# Nanobody substitutions against a bacterial Mrr-like domain

The target is a bacterial restriction system protein Mrr-like N-terminal domain-containing protein.

Target sequence: MAMPDFQAVMLPLLTLVSDGKEYRFRDVVETLAQHFELSEEERLELLPSGKAPEFANRVGWATTHLSKARLIERPRRGYLRITERGLSLPGKDRSS

Starting nanobody, numbered sequentially: QVQLVESGGGLVQAGGSLRLSCAASGRTIFLVYMGWFRQAPGKEREIVGAINQFTGKTYYADSVRGRVTISRDYAQNTVYLQMNSLKPEDTAVYYCAANTSLDRRAMTRIDAYEYWGQGTQVTVSS

Modelled complex:
Amino acid sequence: MAMPDFQAVMLPLLTLVSDGKEYRFRDVVETLAQHFELSEEERLELLPSGKAPEFANRVGWATTHLSKARLIERPRRGYLRITERGLSLPGKDRSS
Amino acid sequence: QVQLVESGGGLVQAGGSLRLSCAASGRTIFLVYMGWFRQAPGKEREIVGAINQFTGKTYYADSVRGRVTISRDYAQNTVYLQMNSLKPEDTAVYYCAANTSLDRRAMTRIDAYEYWGQGTQVTVSS
């Protein structure tokens, strides 16, 4: 099973934080790794640079995109929380 | 808030087929697992199968394995249960359900399901 790209991580990430609570970034990474059923090998895989785990980096990019869209915020270093805008996202049944 | 509406139930001969539909509306963007459950008279409600909305992975109970298929139409926000080779023991009220839990164990746990439809009757005659 291939590791999800950052785009595939975005909606699950937003769903995880959709209860409005604060989440540590590392806990978000772990929960998503479990949800996508990453193997031990995939969890240990590093970026080509060797600087960081590949999956954590993809979650970071997903976080950045969601933050730029103002759907999540960082209440303090290393923590994430859904914004009011994120909580108010309509489902598919919003058009008429 | 999420609303689920089942359709497609009815009377069918043993050996026949039936497709159930579950249309989801409201705040569906956060749904993680959608499942089908059934309850026969005098019995406990039991899982028939479920689908992970993000990965497409499916689960089927042993009692129906090989005879049912769950699929999804993302454009219509609808989940289907195709049932083949129906038997009188498949007679039950069938419920669509959904939850928002990323915990993998929530896929098959009835108490993890937060939203429920009203149910649709399936009756299989011999």
């Amino acid at each position: 099973m291939a590791m999800p790209d950052f785009q595939a991580v975005m909606l699950p990430l937003l769903t995880l934080v959709s209860d409005g609570k604060e989440y540590r970034f590392r806990d978000v990474v772990e929960t998503l790794a479990q949800h996508f059923e990453l193997s031990e090998e995939e969890r240990l895989e590093l970026l080509p640079s060797g600087k960081a785990p590949e999956f954590a980096n993809r979650v970071g990019w997903a976080t950045t995109h969601l933050s730029k869209a103002r759907l999540i915020e960082r209440p303090r270093r290393g923590y994430l929380r859904i914004t009011e805008r994120g909580l108010s996202l309509p489902g598919k049944d919003r058009s008429s | 808030q999420v609303q689920l509406v089942e359709s497609g139930g009815g009377l069918v001969q043993a050996g026949g087929s039936l497709r159930l539909s579950c249309a989801a509306s409201g705040r569906t963007i956060f749904l993680v697992y959608m499942g089908w459950f059934r309850q026969a008279p005098g019995k406990e409600r039991e899982i028939v199968g479920a689908i992970n909305q993000f990965t497409g992975k499916t689960y089927y109970a042993d009692s129906v394995r090989g005879r049912v298929t769950i699929s999804r139409d993302y454009a219509q926000n609808t989940v289907y249960l195709q049932m083949n080779s129906l038997k009188p023991e498949d007679t039950a009220v069938y419920y669509c359900a959904a939850n928002t839990s990323l915990d993998r164990r929530a896929m098959t746990r009835i108490d993890a399901y937060e939203y429920w439809g009203q149910g649709t009757q399936v009756t299989v005659s011999s």

All structures and effects on binding here are computed predictions, not measurements.

## Round 1

How does the starting nanobody respond to F30H+K57Y?

Result: The modelled interface deteriorates sharply, so the start remains the running best. In that design, F30 in CDR1 packs against target L14, T15 and S18, while K57 in CDR2 forms a salt bridge with target E37. The variant has no reliable pose, perhaps because histidine is more polar and tyrosine lacks the charge.

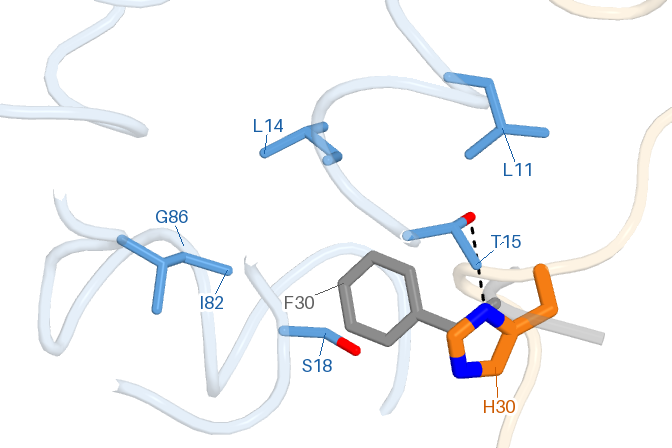
F30H near target L14, T15 and S18, with the old side chain gray, the new orange and the target blue. The close-ups each come from a single predicted structure, whose polar contacts are dashed; the description keeps to bonds found in a majority of the models.

## Round 2

What follows from F30Q+L102M?

Result: The pair is predicted to be severely damaging, with no dependable pose. The original CDR3 L102 packs against target L16 and H35, and its backbone hydrogen-bonds to H35. Flexible methionine may fit less snugly, and glutamine gives up the ring at 30.

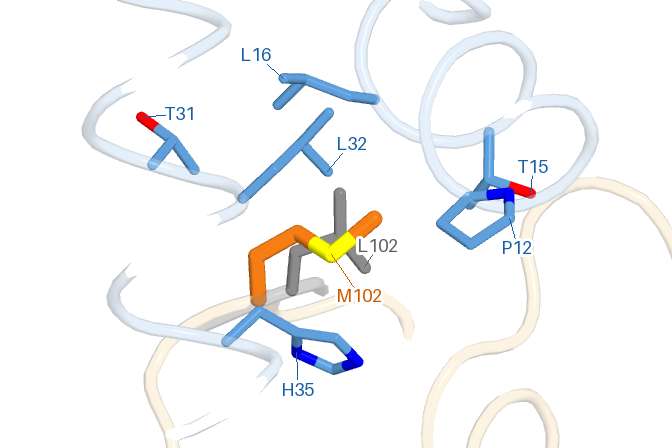
L102M near target L16 and H35.

## Round 3

How does F30Q+F54I+T55I fare?

Result: It is predicted to destabilize the complex greatly. In CDR2, the original F54 rests on target L11 and P12, and T55 on target F36. Removing two aromatic rings may cost too much packing, though the variant's placement is uncertain.

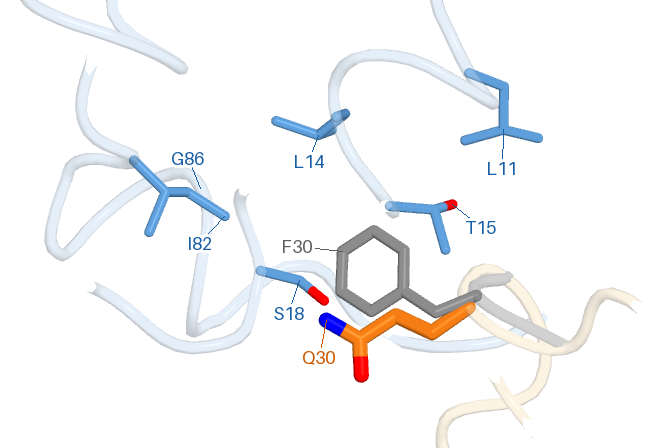
F30Q, overlaid on the earlier pose, near target L14, T15 and S18.

## Round 4

What does I29T+F30L do in CDR1?

Result: The modelled interface deteriorates badly, and no credible pose emerges. The nanobody's I29 ordinarily packs against target L11. Both replacements are smaller and may leave target L11 and L14 poorly covered.

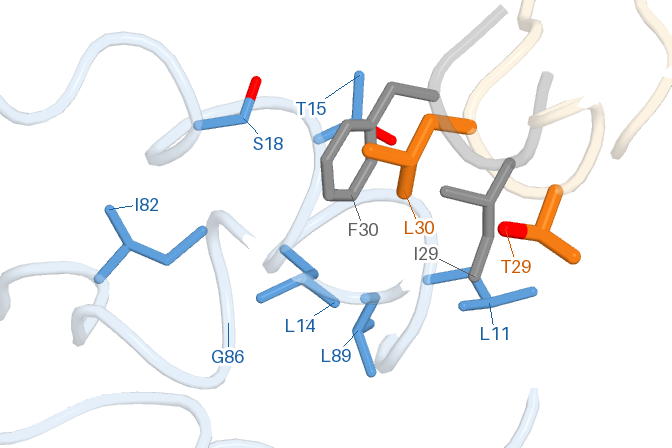
I29T+F30L near target L11, L14 and T15.

## Round 5

What about I29P+F54V?

Result: Heavy damage is predicted, without a trustworthy pose. Both original side chains touch target L11, so shortening them together plausibly undermines this hydrophobic patch.

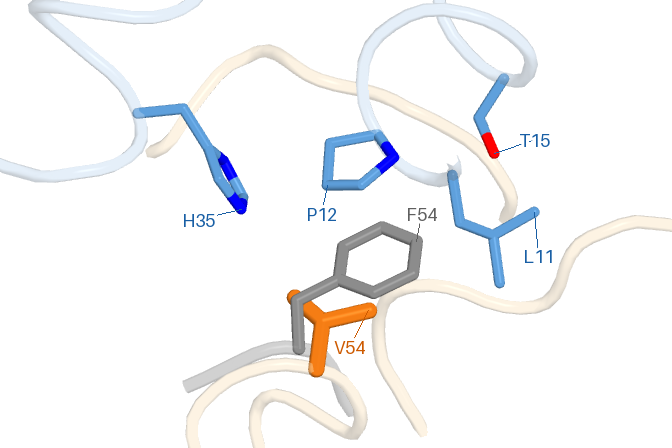
F54V, overlaid on the earlier pose, near target L11 and P12.

## Round 6

What is the effect of K57R+R104P?

Result: The modelled interface improves, and this becomes the running best. R57 keeps the salt bridge to target E37. In CDR3, P104 gives up arginine's hydrogen bond to the target Q34 backbone, but still packs against Q34 and E37 and adds H35. Proline may stiffen the loop, although either substitution could supply the gain.

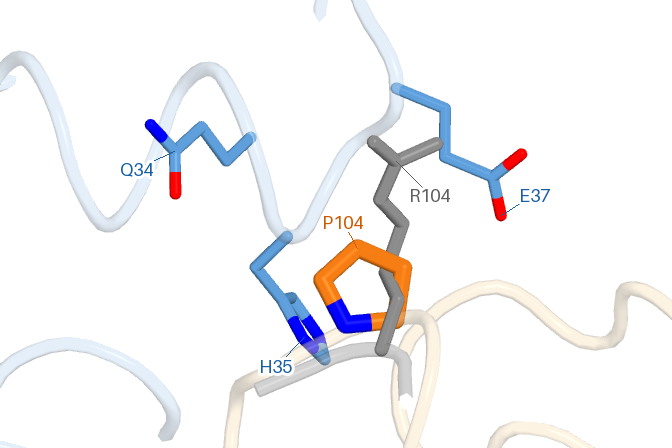
R104P near target Q34, H35 and E37.

## Round 7

How does adding F54H+T108P turn out?

Result: The pair is predicted to be advantageous and is carried forward. H54 still packs against target L11 and P12, and now also touches and hydrogen-bonds to target H35. The nanobody's L102 gains target T15, while P104 loses H35. Position 108 in CDR3 makes no lasting contact either way. A ring that also hydrogen-bonds is a plausible explanation, but is not tested alone.

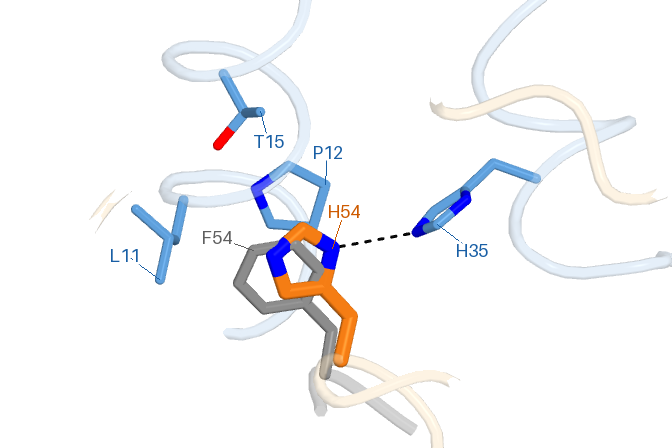
F54H near target L11, P12 and H35.

## Round 8

What happens with Q53L in CDR2 and T100R+S101N in CDR3?

Result: The trio is predicted to stabilize the complex and joins the running best. The old T100 only grazes target T15, and none of the new residues makes steady target contact. The contacts do not explain this gain.

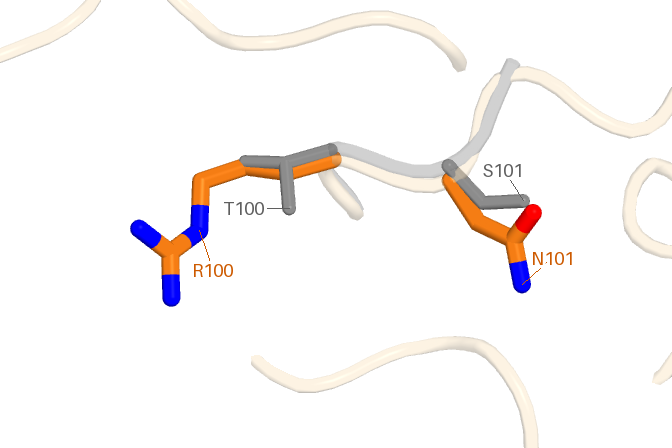
T100R+S101N, with no target residue near enough to draw.

## Round 9

How does CDR1 respond to G26D+Y33W?

Result: The modelled interface deteriorates greatly, and the pair is dropped. The faint contacts of G26 with target G91 and Y33 with target H35 disappear. The nanobody's R27 loses its hydrogen bonds to the target L87 and L89 backbone, and I29 shifts from target G91 to P90. Losing glycine's flexibility or adding tryptophan's bulk may displace the loop.

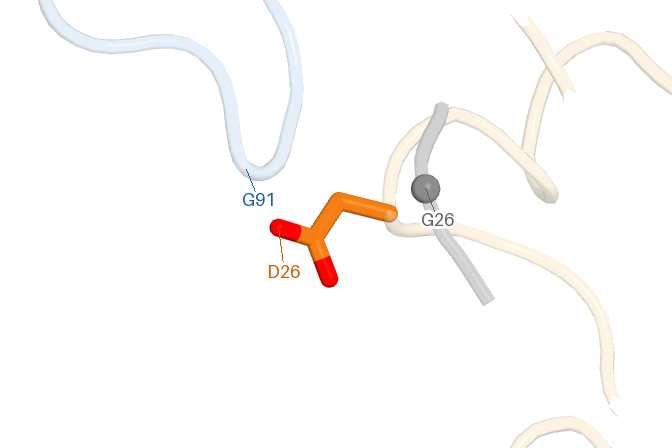
G26D near target G91.

## Round 10

What comes of I29P+H54F?

Result: The combination is predicted to be highly damaging. I29 packs against target L11, L89 and G91, whereas proline reaches only P90. F54 packs against target L11 and P12 but cannot keep histidine's hydrogen bond to H35. Either loss could matter.

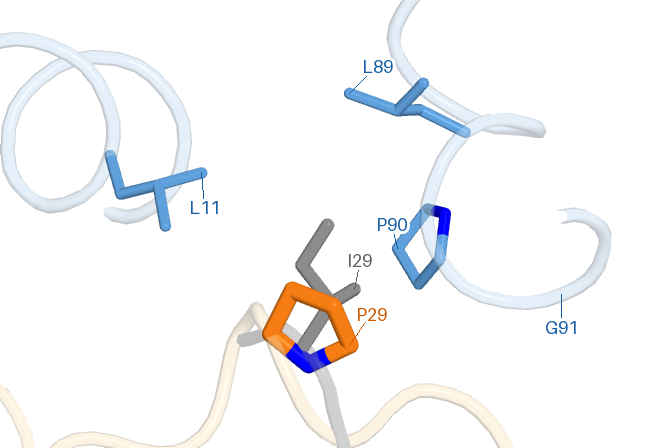
I29P near target L11, L89, P90 and G91.

## Round 11

Where does Y33H+R57K+P104R lead?

Result: Strong destabilization of the complex is predicted. H33 loses a marginal contact with target H35. K57 keeps the salt bridge to target E37 but not arginine's packing, and R104 touches E37 without proline's contact with target Q34. Reversing round 6 may contribute, though Y33H clouds the comparison.

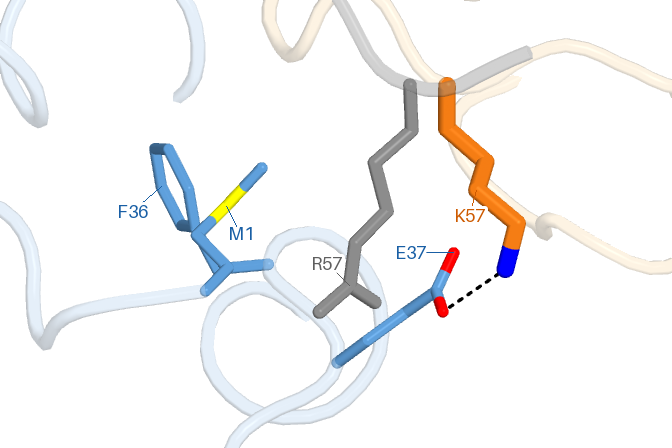
R57K near target F36 and E37.

## Round 12

How does CDR2 handle N52S+H54F+R57K?

Result: The modelled interface deteriorates markedly. S52, like asparagine, only brushes target H35, and K57 retains both packing and salt bridge with target E37. F54 packs broadly against target L11, P12, T15 and H35, but the hydrogen bond disappears and the nanobody's L102 loses T15. Broader packing at 54 seems not to compensate.

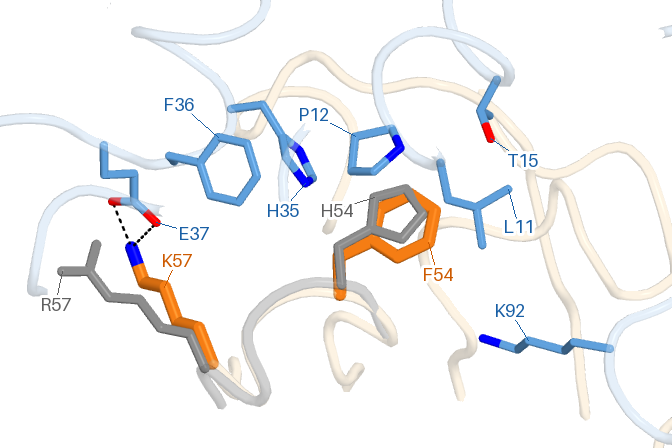
H54F+R57K near target P12, H35 and E37.

## Round 13

What does V32Y+H54Q+R57K bring?

Result: It is predicted to be very damaging, leaving no reliable pose. The original V32 in CDR1 lightly touches target T15 and H35, where tyrosine might crowd. Glutamine at 54 can hydrogen-bond, but lacks the ring that packs against target P12 and H35. The contribution of K57 cannot be separated.

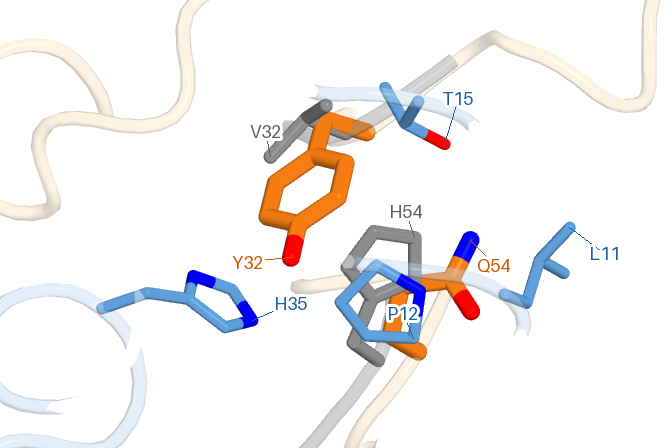
V32Y+H54Q near target P12, T15 and H35.

## Round 14

What is the outcome of R27S+F30L+N52S?

Result: A large deterioration appears in the modelled interface. S27 merely grazes target G91, apparently too short for arginine's hydrogen bonds to the target backbone. L30 keeps target T15 and S18 but loses L14. S52 no longer reaches target H35, and the nanobody's I29 loses target G91.

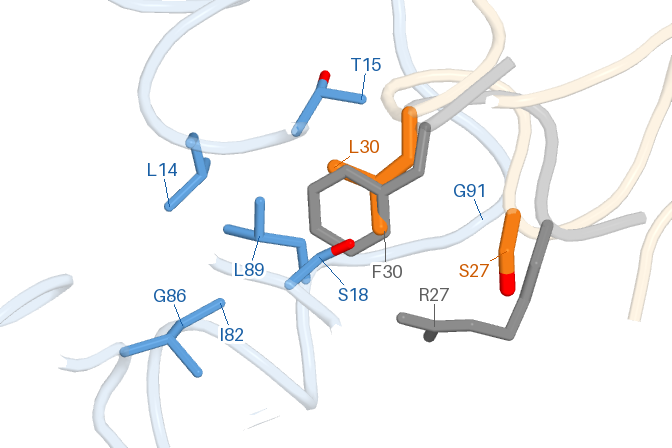
R27S+F30L near target L14, T15, L89 and G91.

## Round 15

How does R27H+F30I compare with the running best?

Result: It is predicted to destabilize the complex substantially. H27 only skims target L87 and L89, without the hydrogen bonds, and I30 has just faint contact with target T15 and S18. The nanobody's I29 gains a backbone hydrogen bond to T15 and H54 gains packing on L11 and T15, while L102 loses P12 and T15. The binder seems to resettle with a weaker CDR1 grip.

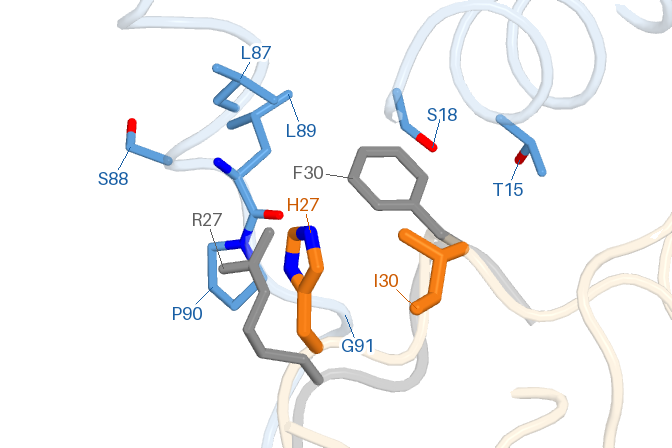
R27H+F30I near target T15, S18, L87 and L89.

## Round 16

What does L102I+P104S do in CDR3?

Result: The modelled interface deteriorates, though less than in the other losses. I102 preserves leucine's packing against target P12, T15, L16 and H35, and the backbone hydrogen bond. S104 loses target E37 and scarcely reaches Q34, making it the likelier, but unproven, cause.

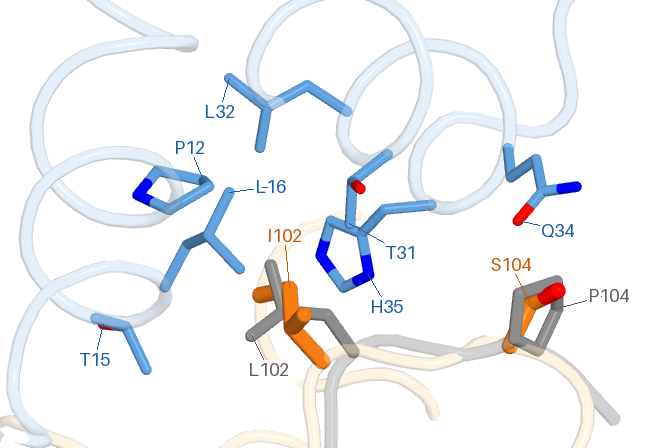
L102I+P104S near target L16, Q34 and H35.

## The best design and what the target wants

The round 8 design, carrying Q53L+F54H+K57R+T100R+S101N+R104P+T108P, is best overall, with a confidently modelled interface predicted to be far better than the start's.

Final sequence: QVQLVESGGGLVQAGGSLRLSCAASGRTIFLVYMGWFRQAPGKEREIVGAINLHTGRTYYADSVRGRVTISRDYAQNTVYLQMNSLKPEDTAVYYCAANRNLDPRAMPRIDAYEYWGQGTQVTVSS

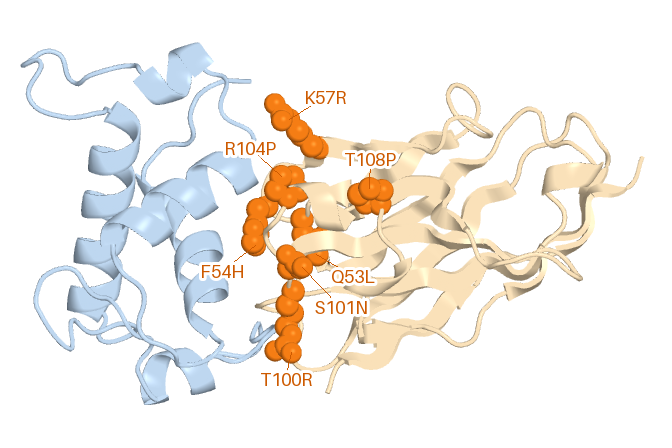
The final complex, with the target pale blue, the binder pale orange and side chains differing from the start as orange spheres.

Since every round combines substitutions, individual preferences are inferences. In CDR1, the predictions favor a long hydrogen-bond donor, R27, for the target L87 and L89 backbone; hydrophobic I29 against target L11, L89 and G91; and aromatic F30 over target L14, T15 and S18.

Around target H35, they favor a hydrogen-bonding ring, H54, and aliphatic L102, whose backbone bonds to H35 while its side chain covers target P12, T15 and L16. Target E37 suits positively charged R57, with compact P104 packing against it and Q34. The nanobody's T55 and framework N77 add packing on target F36 and K92, respectively.

The predictions argue against shortening the nanobody's side chains at 27 and 29, replacing F30 or H54, or adding bulk at 26, 32 and 33.